# A nanobody against a bacterial metallo-beta-lactamase domain protein

The starting design is a 126-residue nanobody (VHH) with no reliably predicted position on its target, a bacterial metallo-beta-lactamase domain-containing protein. All structures and binding effects described here are computed estimates that await experimental testing.

Target sequence, possibly one domain of the protein: MLRLERWTEPLAESNCYLLGEAGRAVVIDPNDPRGPLERLEALGWTPERILLTHEHCDHMAGLEALRNRWPGVRVAATAACSAGLGDTRLNMTRRMEVYLAFRGKPGVSYPPFVCRPADETYEHAWEYVWRGHRLRAVALPGHTPGSAGIFLDGDTFFSGDYLIPGEEVILRLPGGSETDYRAVTEPILRGLPPGLRICPGHGEPYILTGKE

Starting nanobody: QVQLVESGGGLVQAGGSLRLSCAASGLIFYLYSMAWFRRAPGKEREFVAAISNLFEKPYYADSVKGRFTISRDHAKNTVSLQMNSLRPEDTAVYYCAAALTANPKLLFRPEGYDYWGQGTRVTVSA

Predicted complex (target, then binder):
């Protein structure tokens, strides 16, 4: 019986998603070095795969912690996302203190960091069948060069920093592209079927109604 | 410039098989749902089969379900229609079509598609 758990990081309010079944897990956006790891241990779940929606630090800050705890876990990401993990400008670690101050949390220390590249990379699409569940990742550049959407079983979509309730997409951070968003990503997002469960990188999950 | 080019049509006896292929160029293939429609002499264009983008879910008209199989090859940018147990009623020009939507309500309708091929003729003799 597949379970979906959400863990929200308190500083950036970003979401990590944990898919669990039979003591095994897939992790989407390990957003913190402690929270997702502690939650996995409390649930008795061993992660087998990590998927990234994009390279920003508030969605991958726990990546190395999970890799260190479970050395067998495999990471998949777009090639651009994987490259951005190693660049403090593209991964936003250099700007995180300014971002947090902007969000009313001044004085928080956030030393820049990098992560190792993904174990598997893709340019356009990637598919993985995990315990009979279909996971399909599709490159959706715009917010970042490495942004992707992750579909589960045709009924659930992990949108990263797209389709966040009440928020316009942010396209002006390092590596962002309005051109890519309008040419590639926006048409795909507009074509999503009503009834799809949206699991955004920030905010609460919701059911797509088709009134967007 | 987007092009959809069908091939594999021809004359076949009832009960026989054909495999249609559609080569797509000038578009980002993985973003598109792909479909086959057909037009019999004197009739309107009708839905045959589709495979959605994103989810890769196949859909079939009731008249072909169990006999036809749609598939796609992302490495070759092609969508195919395997047609088995052909009947004279399957005689038509078959068209390949592409759209950016995964919405089933739009996939069954010609108006839901942005690009069309020129068609390939299939004739099934009694």
């Amino acid at each position: 019986m597949l379970r979906l758990e959400r863990w929200t990081e308190p500083l950036a309010e970003s979401n990590c998603y944990l898919l669990g079944e039979a003591g095994r897990a897939v992790v989407i956006d390990p957003n913190d070095p402690r929270g997702p790891l502690e939650r996995l241990e409390a649930l008795g779940w061993t992660p087998e795969r990590i998927l990234l929606t994009h390279e920003h630090c508030d969605h991958m800050a726990g990546l190395e912690a999970l890799r260190n705890r479970w050395p067998g876990v495999r990471v998949a990401a777009t090639a651009a996302c994987s490259a951005g993990l190693g660049d403090t400008r593209l991964n936003m670690t250099r700007r995180m203190e300014v971002y947090l101050a902007f969000r009313g949390k001044p004085g928080v220390s956030y030393p820049p960091f990098v992560c190792r590249p993904a174990d598997e990379t893709y340019e356009h699409a990637w598919e993985y069948v995990w315990r009979g569940h279909r996971l399909r990742a599709v490159a959706l550049p715009g917010h970042t060069p490495g942004s992707a959407g992750i579909f589960l079983d045709g009924d659930t979509f992990f949108s990263g920093d797209y389709l966040i309730p009440g928020e316009e997409v942010i396209l002006r951070l390092p590596g962002g592209s309005e051109t890519d968003y309008r040419a590639v990503t926006e048409p795909i997002l507009r074509g999503l079927p009503p009834g799809l469960r949206i699991c955004p990188g920030h905010g609460e999950p919701y059911i797509l109604t088709g009134k967007e | 410039q987007v092009q959809l080019v069908e091939s594999g049509g021809g004359l076949v006896q009832a009960g026989g098989s054909l495999r249609l292929s559609c080569a797509a160029s000038g578009l980002i293939f993985y973003l598109y749902s792909m479909a086959w429609f057909r037009r019999a002499p004197g009739k309107e264009r009708e839905f045959v089969a589709a495979i959605s983008n994103l989810f890769e879910k196949p859909y079939y008209a009731d008249s072909v379900k169990g006999r036809f199989t749609i598939s796609r090859d992302h490495a070759k940018n092609t969508v195919s229609l395997q047609m088995n147990s052909l009947r004279p009623e399957d005689t038509a020009v078959y068209y390949c079509a592409a759209a950016l939507t995964a919405n089933p309500k739009l996939l069954f309708r010609p108006e839901g598609y942005d690009y069309w091929g020129q068609g390939t003729r299939v004739t099934v003799s009694a």

Numbering runs sequentially along each chain and follows no antibody scheme. Every substitution is in the nanobody, and each trial is compared with the working design, the best one so far.

## The nanobody's binding loops

Here Tyr30Trp and Leu31Val in CDR1, with Thr101Asn and Ala102Phe in CDR3, lower predicted binding. Neither design has a dependable placement, so contacts cannot explain the difference. The starting sequence remains the working design.

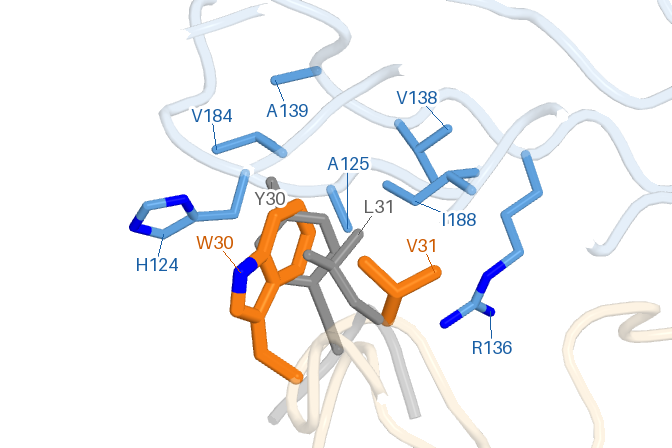
Tyr30Trp and Leu31Val near target His124, Val138 and Ile188, with old side chains gray, new ones orange and target residues blue. Here and below, any dashes link polar atoms that lie close in one sampled model; the text follows the consensus of the predictions, so the two can differ.

Following Leu54Val in CDR2, predicted binding is greatly enhanced. The nanobody now takes a defined position: Val54 rests against target Phe151, on a strand, and Ile188, on a helix, while its backbone hydrogen-bonds to target Arg136. The shorter side chain may fit this hydrophobic patch more easily than leucine. Val54 enters the working design.

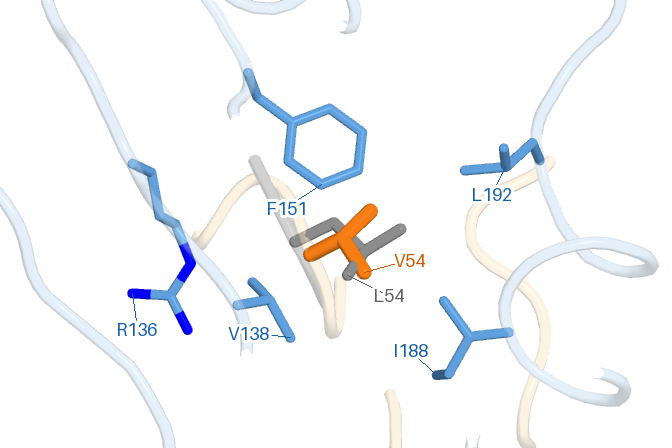
Leu54Val beside target Arg136, Phe151 and Ile188.

## The target's helix and neighboring strands

With Asn53Gln in CDR2 and Leu100Ala, Thr101Tyr and Asn103Ser in CDR3, modelled binding goes down sharply. In the working design, Leu100 lies on target Pro187, Thr101 hydrogen-bonds to the backbone of target Gly191, and Asn103 meets target Pro193. The variant loses its defined position, perhaps because these CDR3 contacts are disturbed together, and is dropped.

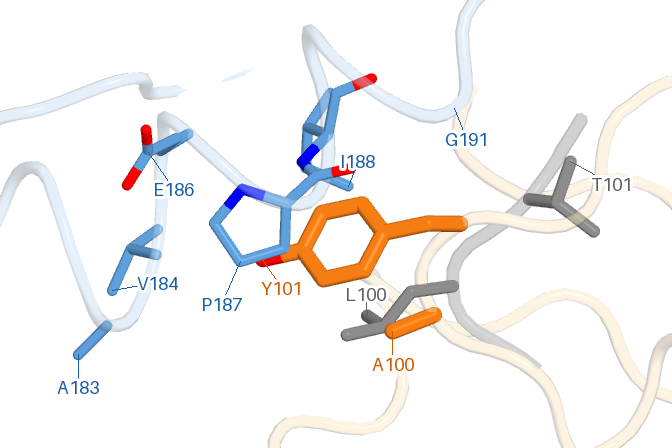
Thr101Tyr and Leu100Ala, overlaid on the earlier pose, near target Pro187 and Gly191.

Note that Tyr30Arg greatly weakens predicted affinity. Tyr30 lies against target His124 and Val138 and hydrogen-bonds to the backbone of target Ala139. With arginine the placement becomes uncertain, suggesting that a long, charged side chain suits this site poorly. The working design is unchanged.

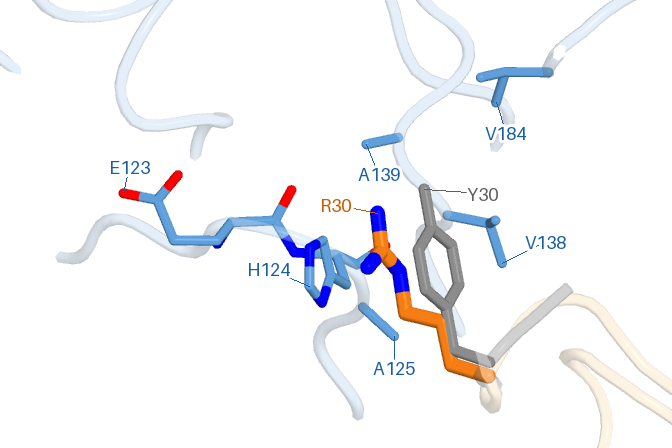
Tyr30Arg, overlaid on the earlier pose, near target His124, Val138 and Ala139.

Here Tyr30Ser, Thr101Tyr, Asn103Phe and Pro104Trp lower computed binding steeply. Three aromatic rings enter CDR3 where it runs close to target Gly191 and Pro193. Crowding is plausible, but no clear complex emerges to show it, and the set is discarded.

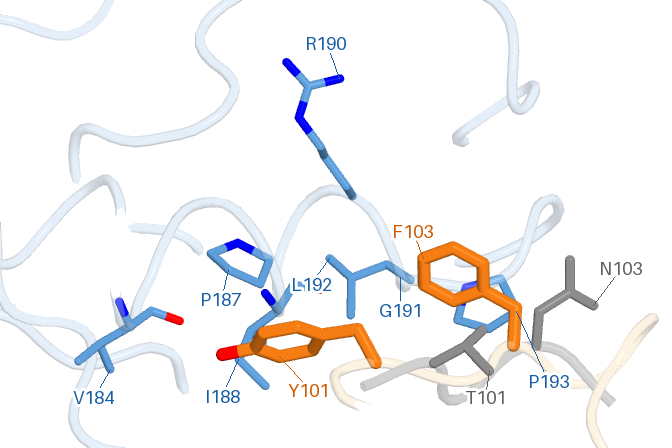
Asn103Phe and Thr101Tyr, overlaid on the earlier pose, near target Gly191 and Pro193.

## The surface around target Gly191 and Pro193

Following Thr101Ser, predicted binding is reduced. Serine keeps a hydroxyl but only grazes target Gly191, losing the hydrogen bond. Threonine's methyl group may help orient that hydroxyl, and Thr101 stays.

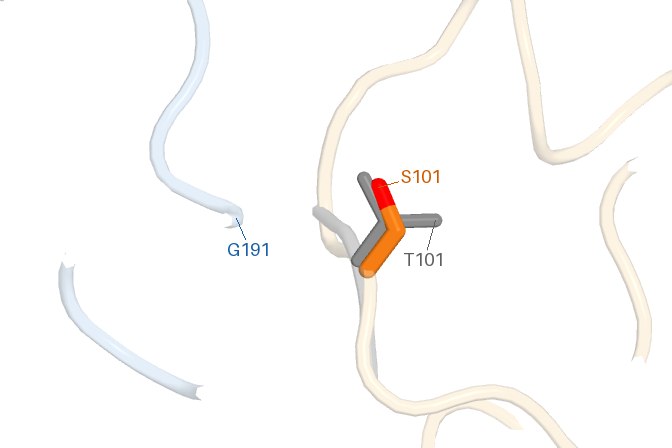
Thr101Ser beside target Gly191.

With Phe55Val in CDR2, expected binding goes down markedly. The phenylalanine spans target Phe151, Gly154, Pro193 and Leu196, whereas the variant has no settled position. Valine is probably too short to cover this nonpolar surface and is not adopted.

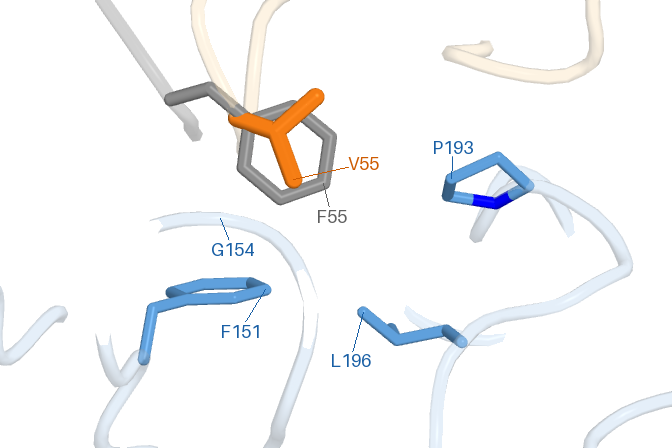
Phe55Val among target Phe151, Gly154, Pro193 and Leu196.

Ala102Trp, for its part, greatly weakens predicted affinity. Ala102 forms a backbone-to-backbone hydrogen bond with target Gly191, a close approach that a bulky indole could obstruct. The variant cannot be placed reliably, and alanine stays.

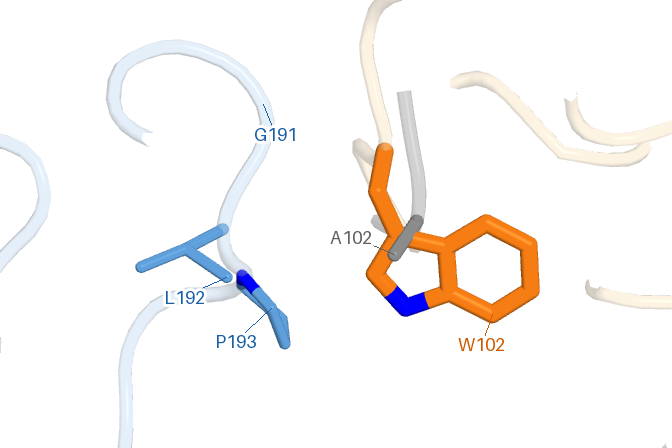
Ala102Trp, overlaid on the earlier pose, near target Gly191, Leu192 and Pro193.

Here Val54Ala, Phe55Ser, Leu100Tyr and Asn103Asp lower modelled binding severely. Both CDR2 side chains covering target Phe151 shrink, while the CDR3 residues on target Pro187 and Pro193 also change. Lost hydrophobic contact may explain the unresolved placement, though no single substitution can be blamed. None is kept.

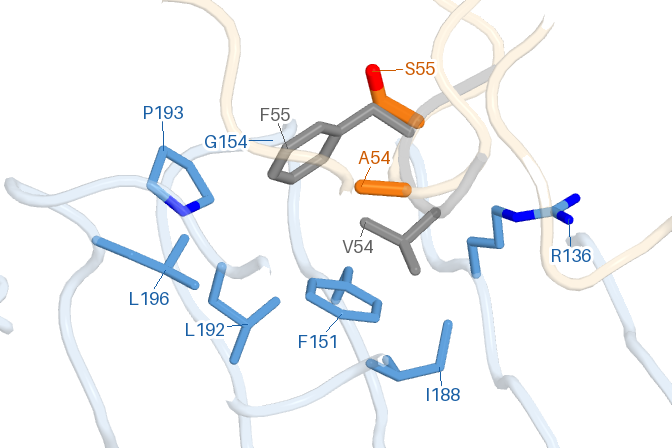
Phe55Ser and Val54Ala, overlaid on the earlier pose, near target Phe151, Ile188 and Pro193.

Following Ala102Met, predicted binding is greatly reduced. Despite its flexibility, methionine leaves the complex undefined, as tryptophan does. Both results suggest little room where the nanobody's backbone meets target Gly191, and Ala102 remains.

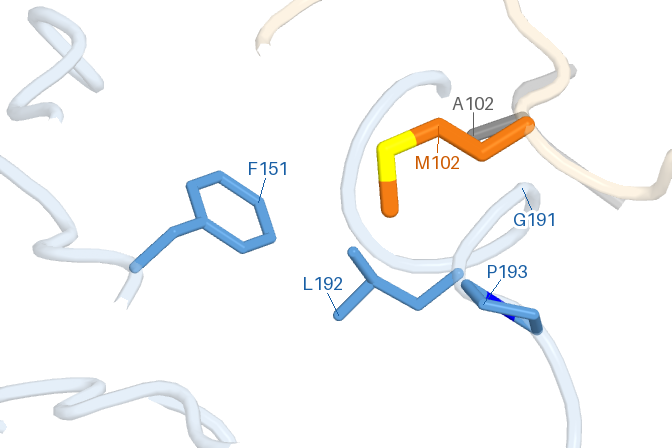
Ala102Met near target Phe151, Gly191 and Pro193.

With Tyr30Gln, Asn53Gln, Asn103Tyr and Pro104Gln, computed binding goes down sharply. Asn53 and Pro104 only brush the target, whereas Tyr30 and Asn103 make fuller contact, at target His124 and Pro193 respectively. Without a trustworthy placement the cause stays open, and the working design stands.

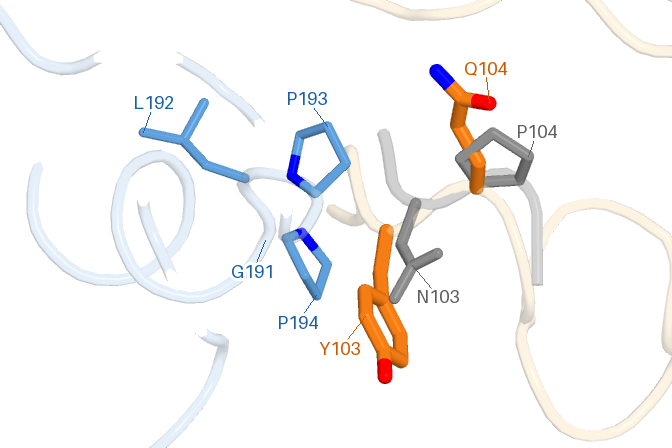
Asn103Tyr and Pro104Gln, overlaid on the earlier pose, near target Gly191, Pro193 and Pro194.

## The target strand from Arg136 to Ala139

Note that Leu31Tyr, Phe55Leu, Glu56Leu and Leu100Arg together improve predicted affinity. Tyr31 keeps leucine's contacts with target Val184 and Ile188, reaches target Val138, and hydrogen-bonds to the backbone of target Ala139. A ring tipped with a hydroxyl seems well suited to this mixed surface. Nearby, nanobody Tyr30 trades target Val138 for Ala125, and nanobody Ile28 meets target His124.

Arg100 still lies on target Pro187 and adds hydrogen bonds to the target backbone at Ala183 and Val184. Leu55 covers phenylalanine's patch except for target Leu196, and Leu56 rests on target Arg136 without glutamate's salt bridge. All four substitutions are carried forward, though their contributions cannot be separated.

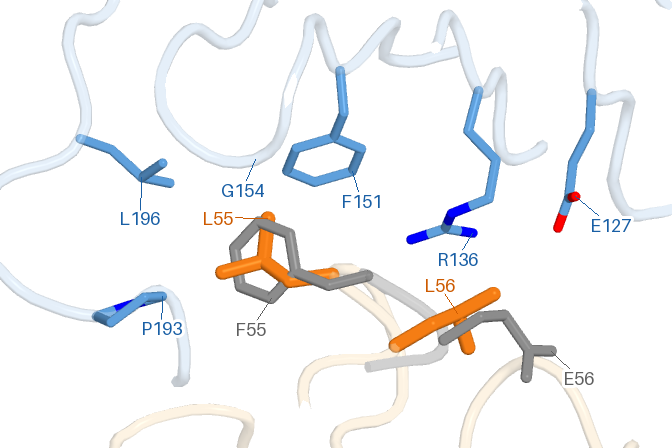
Phe55Leu and Glu56Leu near target Arg136, Phe151 and Pro193.

Here Tyr30Ala raises predicted binding. The ring's contacts with target His124 and Ala125 disappear, but the backbone of Ala30 hydrogen-bonds to target Arg136. Elsewhere, Val54 gains contact with target Val138, and Arg100 loses its bond to target Val184. With Tyr31 now engaging target Ala139, a small neighbor may let CDR1 settle closer. Ala30 joins the working design.

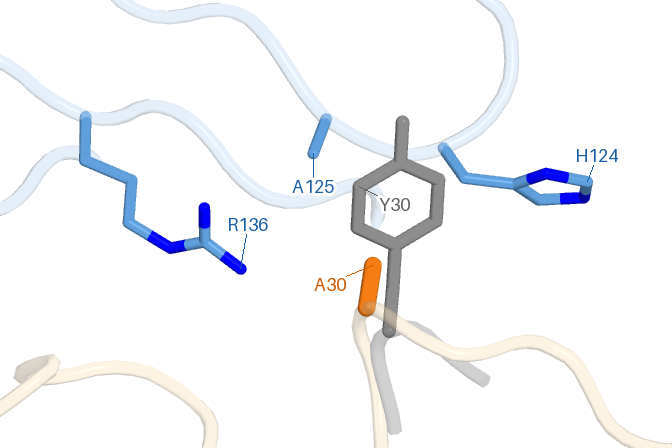
Tyr30Ala near target His124, Ala125 and Arg136.

## CDR3 along the helix

Following Thr101Ser in this new background, modelled binding is again reduced. The hydrogen bond to target Gly191 once more gives way to a glancing contact, reinforcing the idea that threonine's branch positions its hydroxyl. Thr101 is retained.

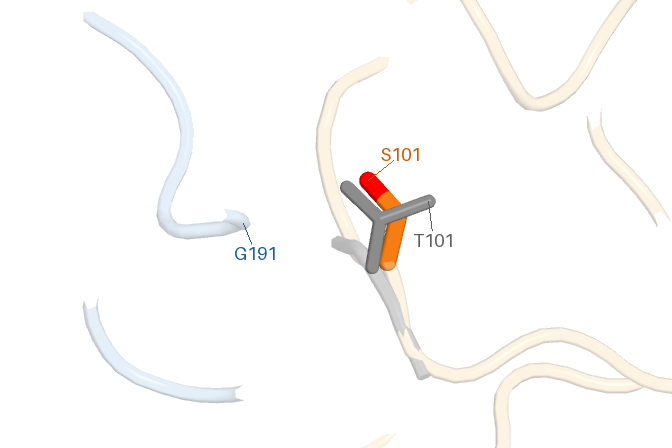
Thr101Ser next to target Gly191.

With Arg100Val, predicted binding goes up. Valine keeps the contact with target Pro187 and gives up the hydrogen bond to target Ala183, so contacts alone do not explain the gain. A compact nonpolar side chain may cost less to immobilize and desolvate against proline. Val100 is carried forward.

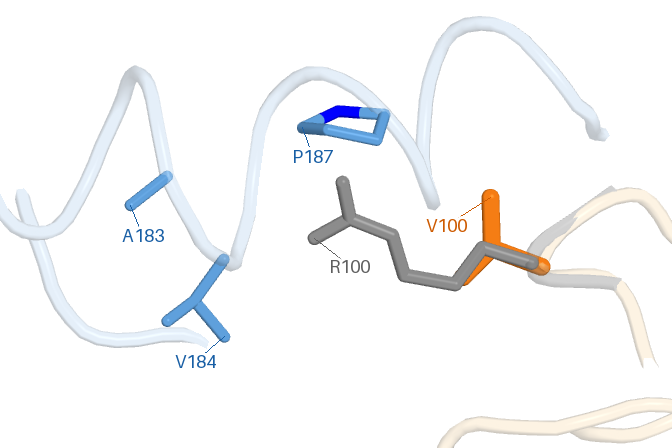
Arg100Val near target Ala183, Val184 and Pro187.

## CDR1 and CDR2 across the strands

Taken together, Ala30Phe, Tyr31Glu, Leu56Asp and Thr101Ser greatly weaken expected affinity. Glutamate puts a charge where Tyr31 covers target Val138, Val184 and Ile188, bulk returns to position 30, and Thr101Ser is already unfavorable alone. Any of these may contribute to the loss of a defined position, and the set is dropped.

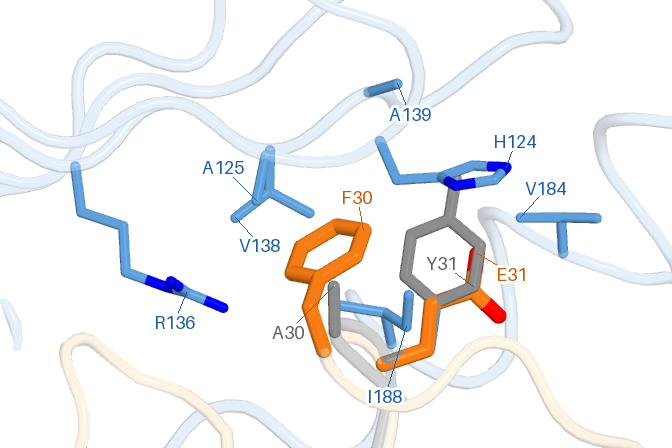
Tyr31Glu and Ala30Phe, overlaid on the earlier pose, near target Arg136, Val138 and Val184.

Here Asn53Glu, Val54Met, Asn103Thr and Pro104Ile lower predicted binding steeply. In the working design, the backbones of Asn53 and Val54 bond to target Arg136, and that of Asn103 to target Gly191. The variant's placement is uncertain. Methionine may be too long at position 54, as leucine seems to be, but this trial does not isolate it. The working design is kept.

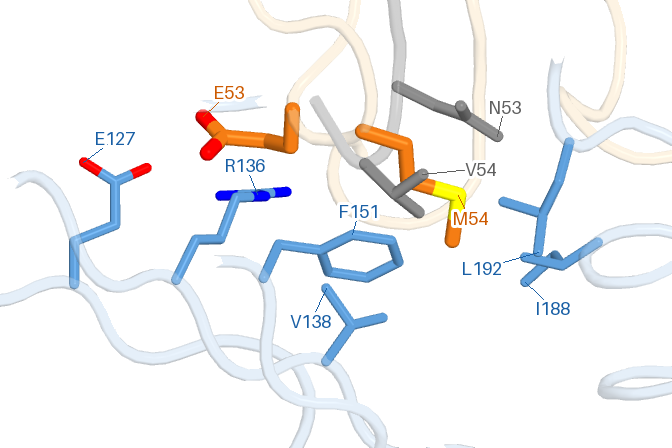
Val54Met and Asn53Glu, overlaid on the earlier pose, near target Arg136, Val138 and Phe151.

## The whole interface

The best design carries Tyr30Ala, Leu31Tyr, Leu54Val, Phe55Leu, Glu56Leu and Leu100Val. Its interface is modelled with confidence, and it is predicted to bind far better than the starting nanobody.

Final sequence: QVQLVESGGGLVQAGGSLRLSCAASGLIFAYYSMAWFRRAPGKEREFVAAISNVLLKPYYADSVKGRFTISRDHAKNTVSLQMNSLRPEDTAVYYCAAAVTANPKLLFRPEGYDYWGQGTRVTVSA

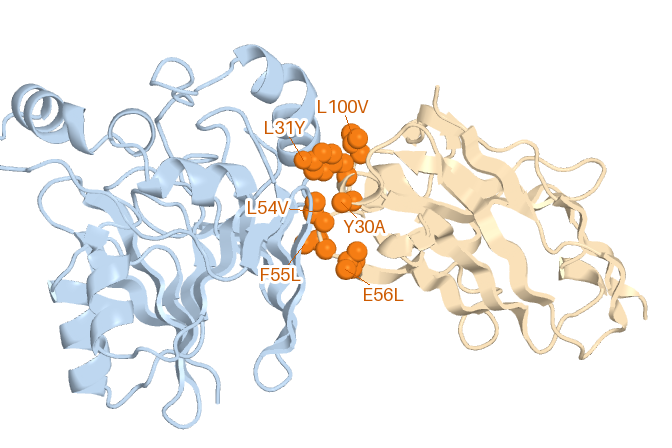
The final complex, with the target pale blue, the nanobody pale orange and side chains that differ from the start as orange spheres.

The predictions favor a binder that covers the target's nonpolar strand and helix surfaces while bringing its own backbone close to target Arg136 and Gly191. In CDR2, that means valine at 54 and a larger hydrophobic residue, leucine or phenylalanine, at 55, both against target Phe151. Position 56 can do without a salt bridge. In CDR1, the favored pairing is a small alanine at 30 with tyrosine at 31, although the tyrosine is never tested alone. In CDR3, it is compact valine at 100 on target Pro187, followed by Thr101, Ala102 and Asn103, each hydrogen-bonded to target Gly191.

The same predictions argue against arginine at 30, the longer leucine at 54, a short side chain at 55, serine at 101 and bulk at 102.